Designing a minibinder against bacterial ribosomal protein bL9

A tryptophan on a beta strand is the most distinctive residue of this site on bL9, a protein of the bacterial large ribosomal subunit. Its broad, flat ring lies among nonpolar side chains, with charged and hydroxyl-bearing residues nearby. The binder is a helical protein of 80 residues.

Target sequence: MEVILRQAVEKLGNPGDVVTVSNGYARNFLLPRGVAFEATEGNKKRIAQEKARLEAAESERRQTASEFAKVLEEVSITFAARVGEEGKLFGSVTAADIAQQLEAQGHKVERRQIDLHEPIKALGVYRVPIKLHADVKPEIKVWVIKQ

Starting design: RLMQRLVQLMDKLSKKIGLTKEFEEFFLKWAKGGEEKYEEIFKELMKKVRKKVKSEEAKELLKQSEETFKMLMEEIRRRQ

All the structures and binding effects described here come from computation, and none was measured.

At the start, the binder's Val7, Asp11, Phe23, Glu24 and Phe27, on its first two helices, gather around that tryptophan, the target's Trp143. Each trial edits the running best, which begins as the starting design, and is compared with it.

What happens when the binder's Val7 goes to Leu and Phe27 to Val? The modelled interaction gets much weaker. Val7, on helix 1, rests against the target's Trp143 and Ile145, while Phe27, on helix 2, covers those residues along with Gly124 and Val125. The variant has no reliably predicted position on the target. Leucine may crowd the interface or valine may leave a gap, but this trial cannot separate the two, and both edits are dropped.

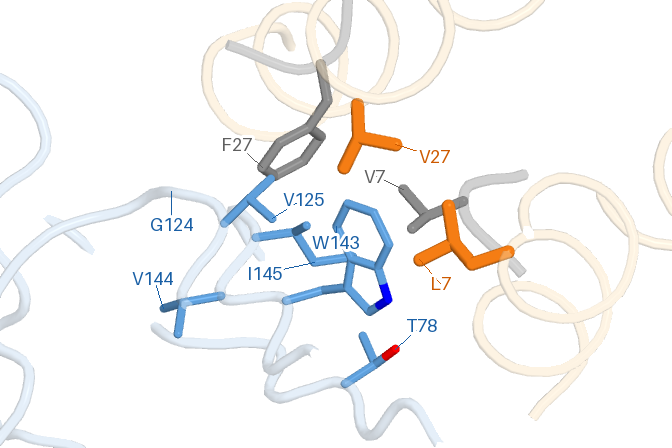
The binder edits Phe27 to Val and Val7 to Leu, with old side chains in gray, new ones in orange and target residues, including Trp143 and Ile145, in blue. Only one of the repeated predictions is pictured each time, with dashes for its possible hydrogen bonds; the text counts only contacts that most of the models share.

Does changing the binder's Leu28 to Met make a difference? The modelled interaction stays about the same. This helix 2 leucine only grazes the target's Gly124, and methionine settles against it more fully. The closer contact brings no clear benefit, so Leu28 stays.

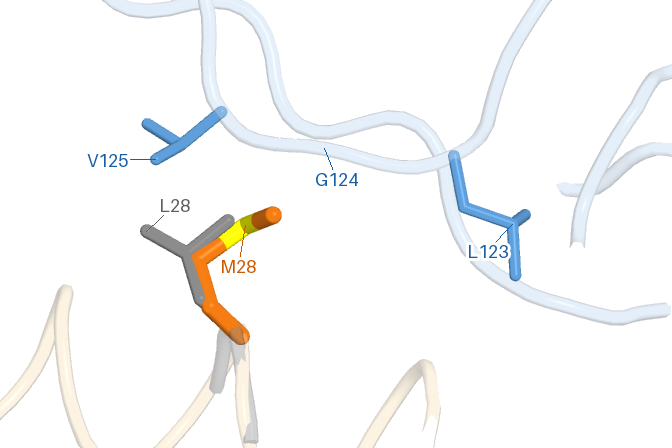
Leu28 to Met on the binder, beside the target's Leu123, Gly124 and Val125.

How does the binder fare with Phe27 to Leu? Its modelled interaction is far weaker, and the edit is discarded. The ring's contacts with the target's Gly124, Val125, Trp143 and Ile145 give way to an uncertain placement. Since leucine is also hydrophobic, the result suggests that the size and flatness of the ring matter on this strand surface.

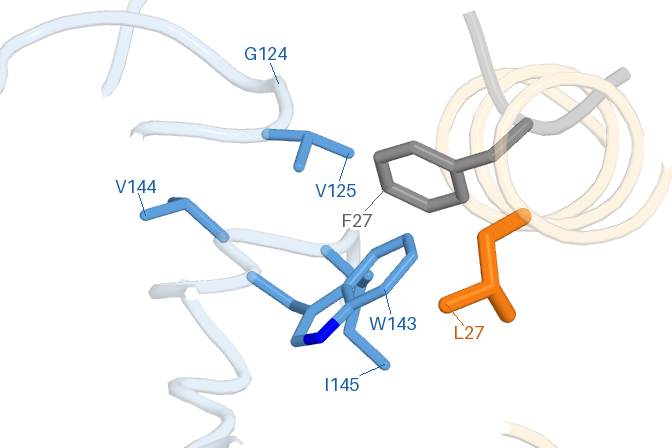
Phe27 to Leu on the binder, with the target's Gly124, Val125, Trp143 and Ile145.

What about Gln64 to Glu and Lys70 to Glu, on the binder's helix 4? They leave the modelled interaction essentially unchanged. Neither position keeps in contact with the target before or after, which probably explains why the shift toward negative charge matters so little. The pair is not kept.

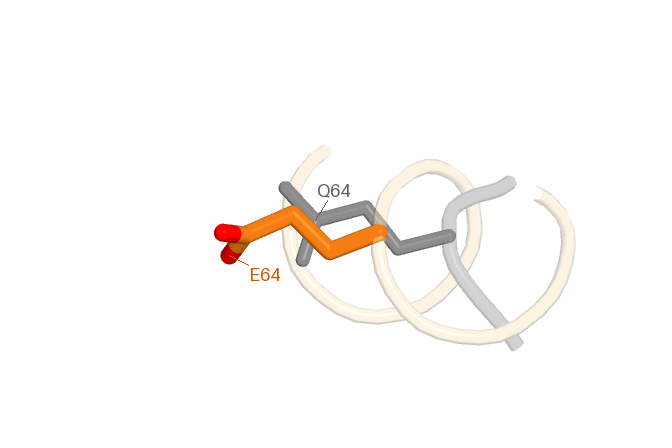
Gln64 to Glu on the binder, with no target residue near enough to draw.

What follows from changing the binder's Asp11 to Glu and Lys15 to Arg? The modelled interaction weakens. On helix 1, Asp11 hydrogen-bonds to the target's Ser76, forms a salt bridge with Lys141 and leans on Trp143, while the binder's Lys15 hydrogen-bonds to the backbone of the target's Glu74. Both edits preserve charge, yet the variant cannot be placed with confidence. Side-chain length or shape is a likely cause, and the running best stands.

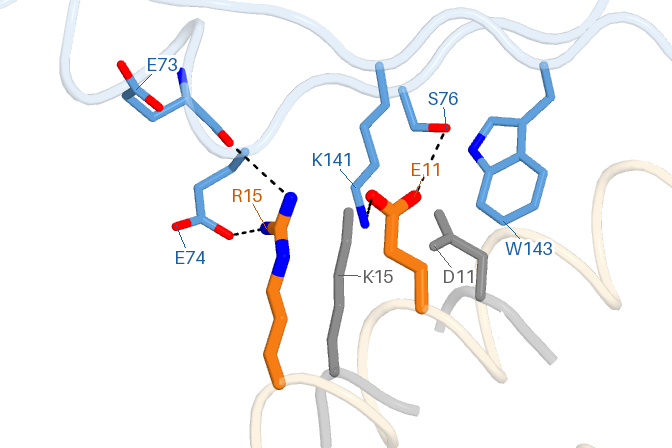
Asp11 to Glu and Lys15 to Arg on the binder, near the target's Glu74, Ser76, Lys141 and Trp143.

How do Ser14 to Ala and Phe23 to Asn affect the binder? The modelled interaction holds roughly level. Position 14 has no lasting target contact in either form. Phe23 lies against the target's Trp143, which asparagine hardly reaches. The binder's Asp11 and Lys15 also lose their hydrogen bonds to the target's Ser76 and Glu74, though Asp11 now presses against the target's Lys141. The ring at position 23 therefore seems dispensable, but neither edit is carried forward.

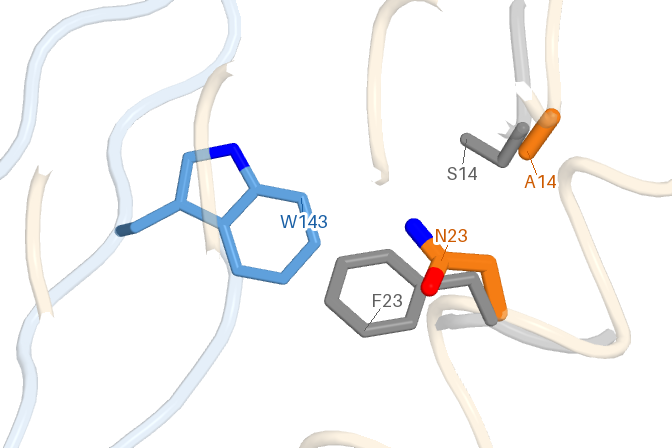
Phe23 to Asn and Ser14 to Ala on the binder, with the target's Trp143.

What if the binder takes Met3 to Leu together with Phe27 to Leu? A much weaker modelled interaction results, and both edits are set aside. Met3, early in helix 1, touches the target's Ile145, part of the patch under the binder's Phe27. No dependable arrangement emerges for the variant. Phe27 to Leu causes a large loss by itself, so little can be said about Met3.

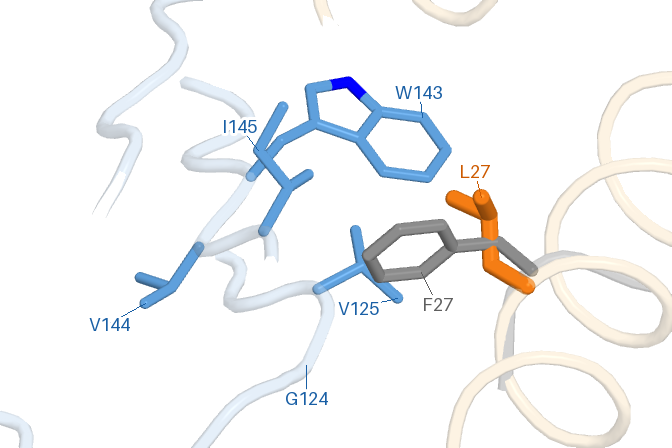
Phe27 to Leu on the binder, with the variant laid onto the earlier design's pose beside the target's Gly124, Trp143 and Ile145.

What comes of changing the binder's Glu24 to Asp? The modelled interaction weakens sharply. From helix 2, Glu24 lies along the target's Val125 and Trp143 and forms salt bridges with Arg127 and Lys141. With aspartate, the binder's position becomes uncertain. The same charge on a side chain one carbon shorter probably cannot reach those partners as well, and Glu24 is retained.

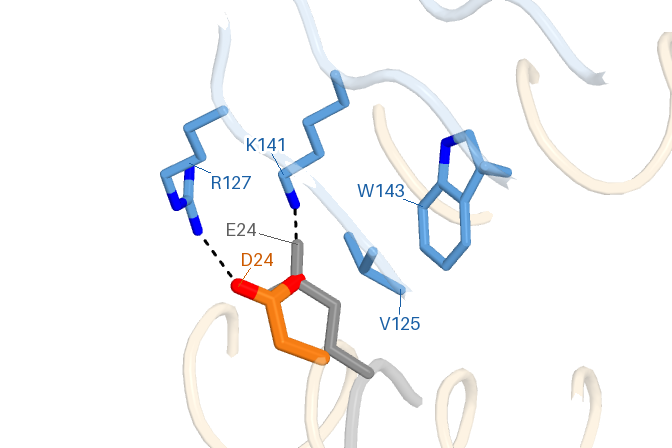
Glu24 to Asp on the binder, among the target's Val125, Arg127, Lys141 and Trp143.

Where does Phe27 to Thr leave the binder? The modelled interaction is weaker, so phenylalanine remains. Its ring spans the target's strands from Gly124 and Val125 to Trp143 and Ile145, whereas the threonine variant finds no convincing fit. A small, branched side chain presumably cannot cover that surface, although the contacts do not explain why the loss is milder than with leucine.

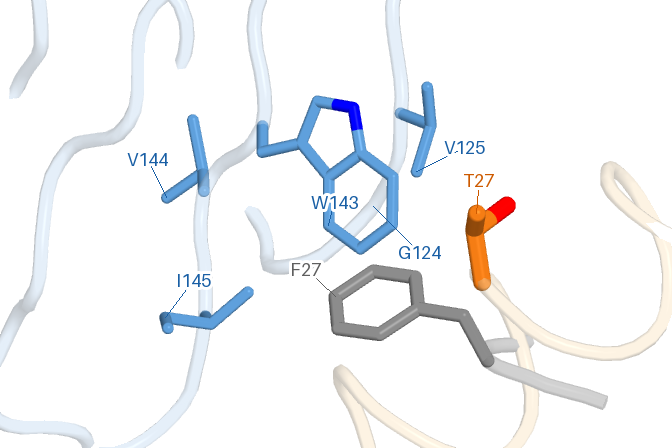
Phe27 to Thr on the binder, facing the target's Gly124, Val125, Trp143 and Ile145.

What does Gly33 to Leu do, in the loop after the binder's helix 2? It weakens the modelled interaction and is dropped. Gly33 makes no consistent contact with the target, yet the variant lacks a reliable placement, so lost contacts at this position cannot account for the result. Glycine permits backbone angles that leucine disfavors, and the loop may need them.

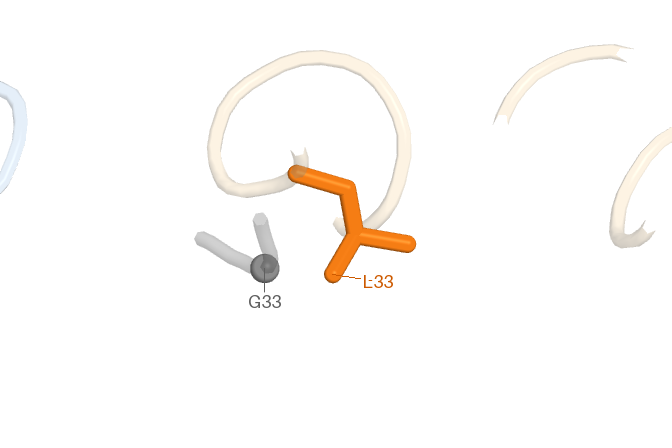
Gly33 to Leu on the binder, with no target residue close enough to show.

What is the effect of changing the binder's Ala31 to Ile? The modelled interaction gets stronger. Both side chains reach from helix 2 to the target's Leu123, in a loop, and the larger isoleucine plausibly buries more of that nonpolar residue. Elsewhere, the binder's Lys15 gains a hydrogen bond to the target's Ser76. This variant becomes the running best.

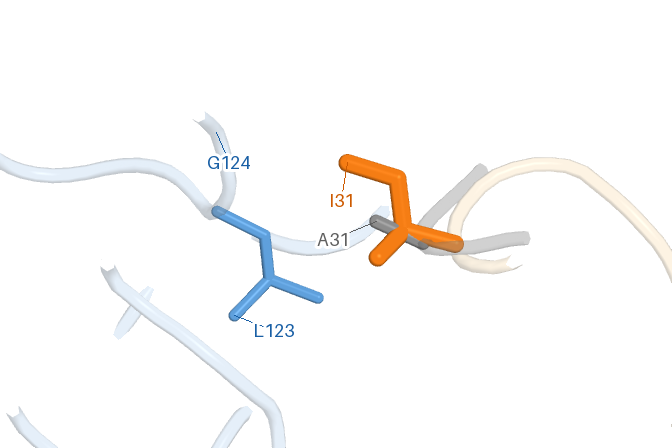
Ala31 to Ile on the binder, next to the target's Leu123 and Gly124.

With Ile31 in place, how does the binder respond to Phe27 to Tyr? The modelled interaction becomes much stronger. In the running best, Phe27 sits against the target's Gly124, Trp143 and Ile145. Tyrosine keeps the Gly124 and Trp143 contacts, gives up Ile145 and hydrogen-bonds to the backbone of the target's Val144. The likely advantage is that the ring still covers the surface while its new hydroxyl anchors it to the strand. Tyr27 joins Ile31 in the running best.

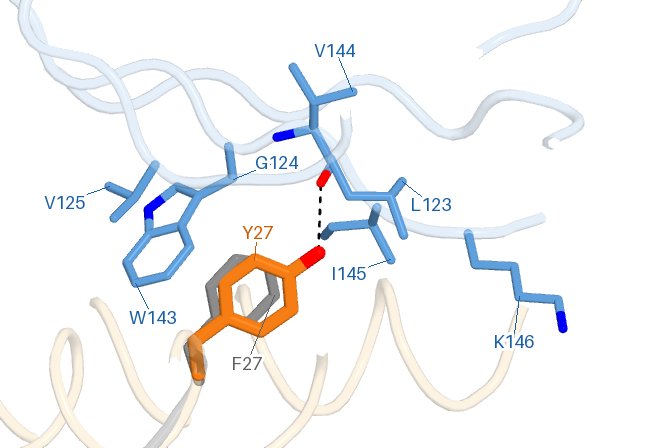
Phe27 to Tyr on the binder, with the target's Gly124, Trp143, Val144 and Ile145.

What happens with Met3 to Tyr and Tyr27 to Met in the binder? The modelled interaction is greatly weakened. Position 3 touches the target's Ile145 either way. Met27 still meets the target's Trp143 but loses Gly124 and the hydrogen bond to Val144. New contacts from the binder's Leu28 to the target's Gly124, and from the binder's Ile31 to the target's Trp143 and Ile145, do not compensate. Earlier trials point toward the lost ring at position 27, though Tyr3 may contribute, and neither edit is kept.

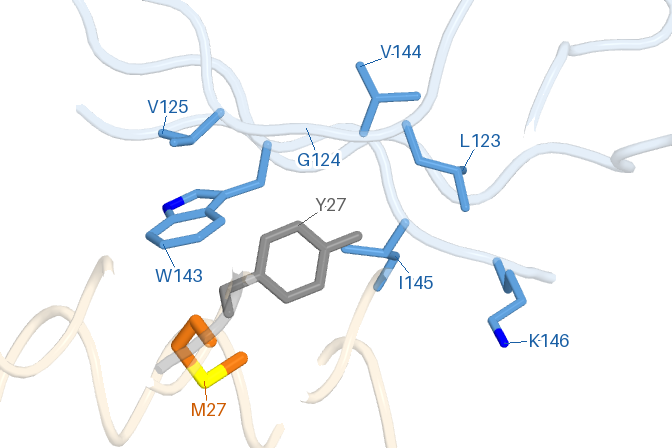
Tyr27 to Met on the binder, beside the target's Gly124, Trp143 and Val144.

How does changing the binder's Ile31 to Asn turn out? It makes the modelled interaction far weaker. Asparagine still touches the target's Leu123 and adds Ile145, but the binder shifts. Its Val7 now meets the target's Thr78, and its Gly33 backbone hydrogen-bonds to the target's Lys146. Meanwhile its Gln4, Asp11 and Glu24 lose their packing against the target's Ile145, Trp143 and Val125, respectively. A polar amide seems poorly suited to these nonpolar neighbors, and Ile31 stays.

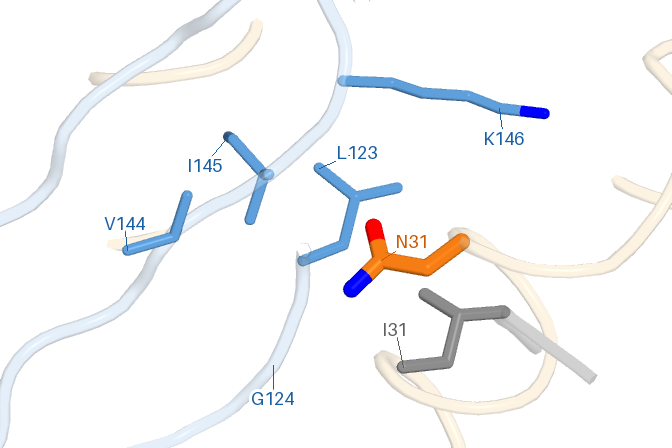
Ile31 to Asn on the binder, near the target's Leu123, Ile145 and Lys146.

What do Gln8 to Glu and Tyr27 to Phe do to the binder? Together they give a weaker modelled interaction, and the running best is unchanged. Gln8, on helix 1, hydrogen-bonds to the target's Thr78, which Glu8 only brushes here. Phe27 regains the target's Ile145 but has no hydroxyl for the Val144 backbone. The loss agrees with the earlier benefit of tyrosine, though a share from Glu8 cannot be excluded.

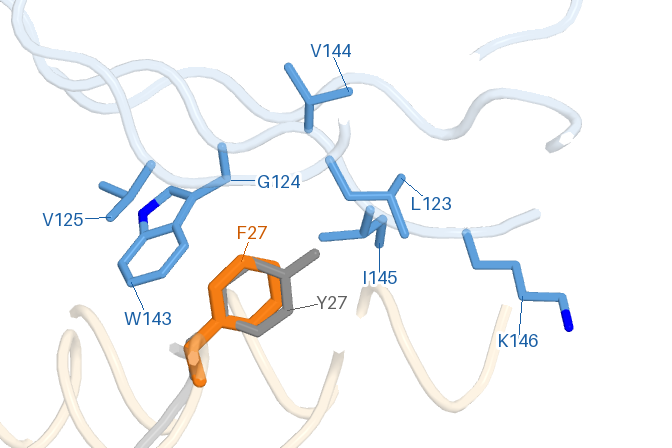
Tyr27 to Phe on the binder, with the target's Trp143, Val144 and Ile145.

What if Gln8 to Glu is paired with Lys15 to Arg on the binder? The modelled interaction strengthens. Here Glu8 preserves the hydrogen bond to the target's Thr78. Lys15 hydrogen-bonds to the target's Ser76 and Glu74 backbone, whereas Arg15 keeps Ser76, bonds to the backbones of the target's Glu73 and Val75, and lies against Glu74 in a salt bridge. Arginine's broad end group can donate several hydrogen bonds, which may outweigh its closeness to the target's similarly charged Lys141. Neither edit is tried alone, and each also appears in a losing pair, so the gain belongs to the combination. Both enter the running best.

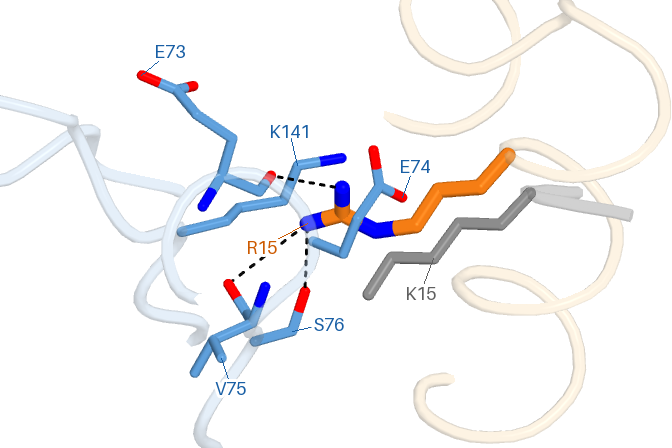
Lys15 to Arg on the binder, alongside the target's Glu73, Glu74, Val75, Ser76 and Lys141.

How does the binder fare with Asp11 to Gln? The modelled interaction gets much weaker, and the edit is rejected. Asp11 hydrogen-bonds to the target's Ser76 and Trp143 and pairs with the charge of Lys141. Glutamine still rests on Trp143 but trades those polar links for a hydrogen bond to the target's Thr78. The binder's Arg15 also loses its backbone bonds to the target's Glu73 and Val75 and its packing against Glu74, while the binder's Tyr27 picks up the target's Val125. Taken with the losing pair that includes Glu11, this suggests that a short, acidic side chain fits best.

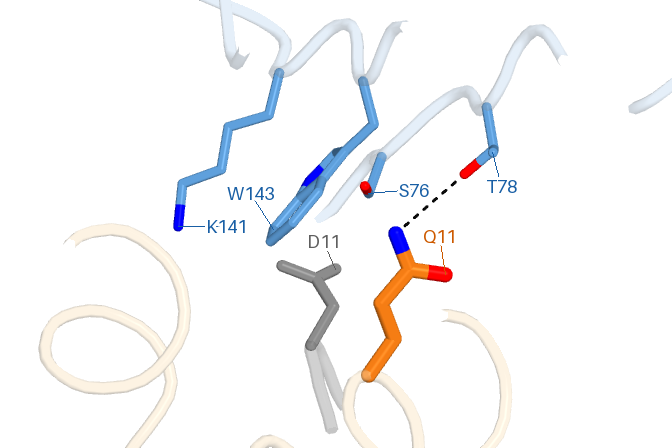
Asp11 to Gln on the binder, among the target's Ser76, Thr78, Lys141 and Trp143.

The best design overall carries Gln8 to Glu, Lys15 to Arg, Phe27 to Tyr and Ala31 to Ile. Its modelled interaction is much stronger than that of the starting design, and its interface is predicted with confidence.

Final design: RLMQRLVELMDKLSRKIGLTKEFEEFYLKWIKGGEEKYEEIFKELMKKVRKKVKSEEAKELLKQSEETFKMLMEEIRRRQ

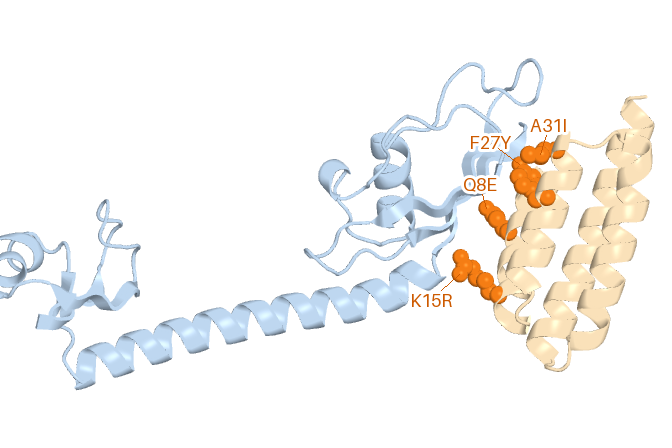
The whole final complex, with the target in pale blue, the binder in pale orange and side chains that differ from the start as orange spheres.

What, then, does this target want from a binder? The predictions favor two helices laid across the strands around the target's Trp143, with an aromatic ring at binder position 27. Tyrosine does best among the residues tried there, probably because it also bonds to the target's Val144 backbone. At binder position 31, they favor a substantial nonpolar side chain such as isoleucine against the target's Leu123. The binder's Gln4 and Val7 add packing on the target's Ile145, though their individual importance is untested.

Around that core, the predictions favor acids of particular lengths: aspartate at binder position 11 for the target's Ser76, Lys141 and Trp143, and glutamate at binder position 24 for the target's Arg127 and Lys141. The binder's Glu8 and Arg15 are favored as a pair, while the edits tried at its positions 14, 23, 28, 64 and 70 make little difference. The changes to avoid in the binder, on these predictions, are removing the ring at 27, placing a polar amide at 31, shortening Glu24, giving position 11 a longer neutral side chain and putting a bulky residue in place of the loop's Gly33.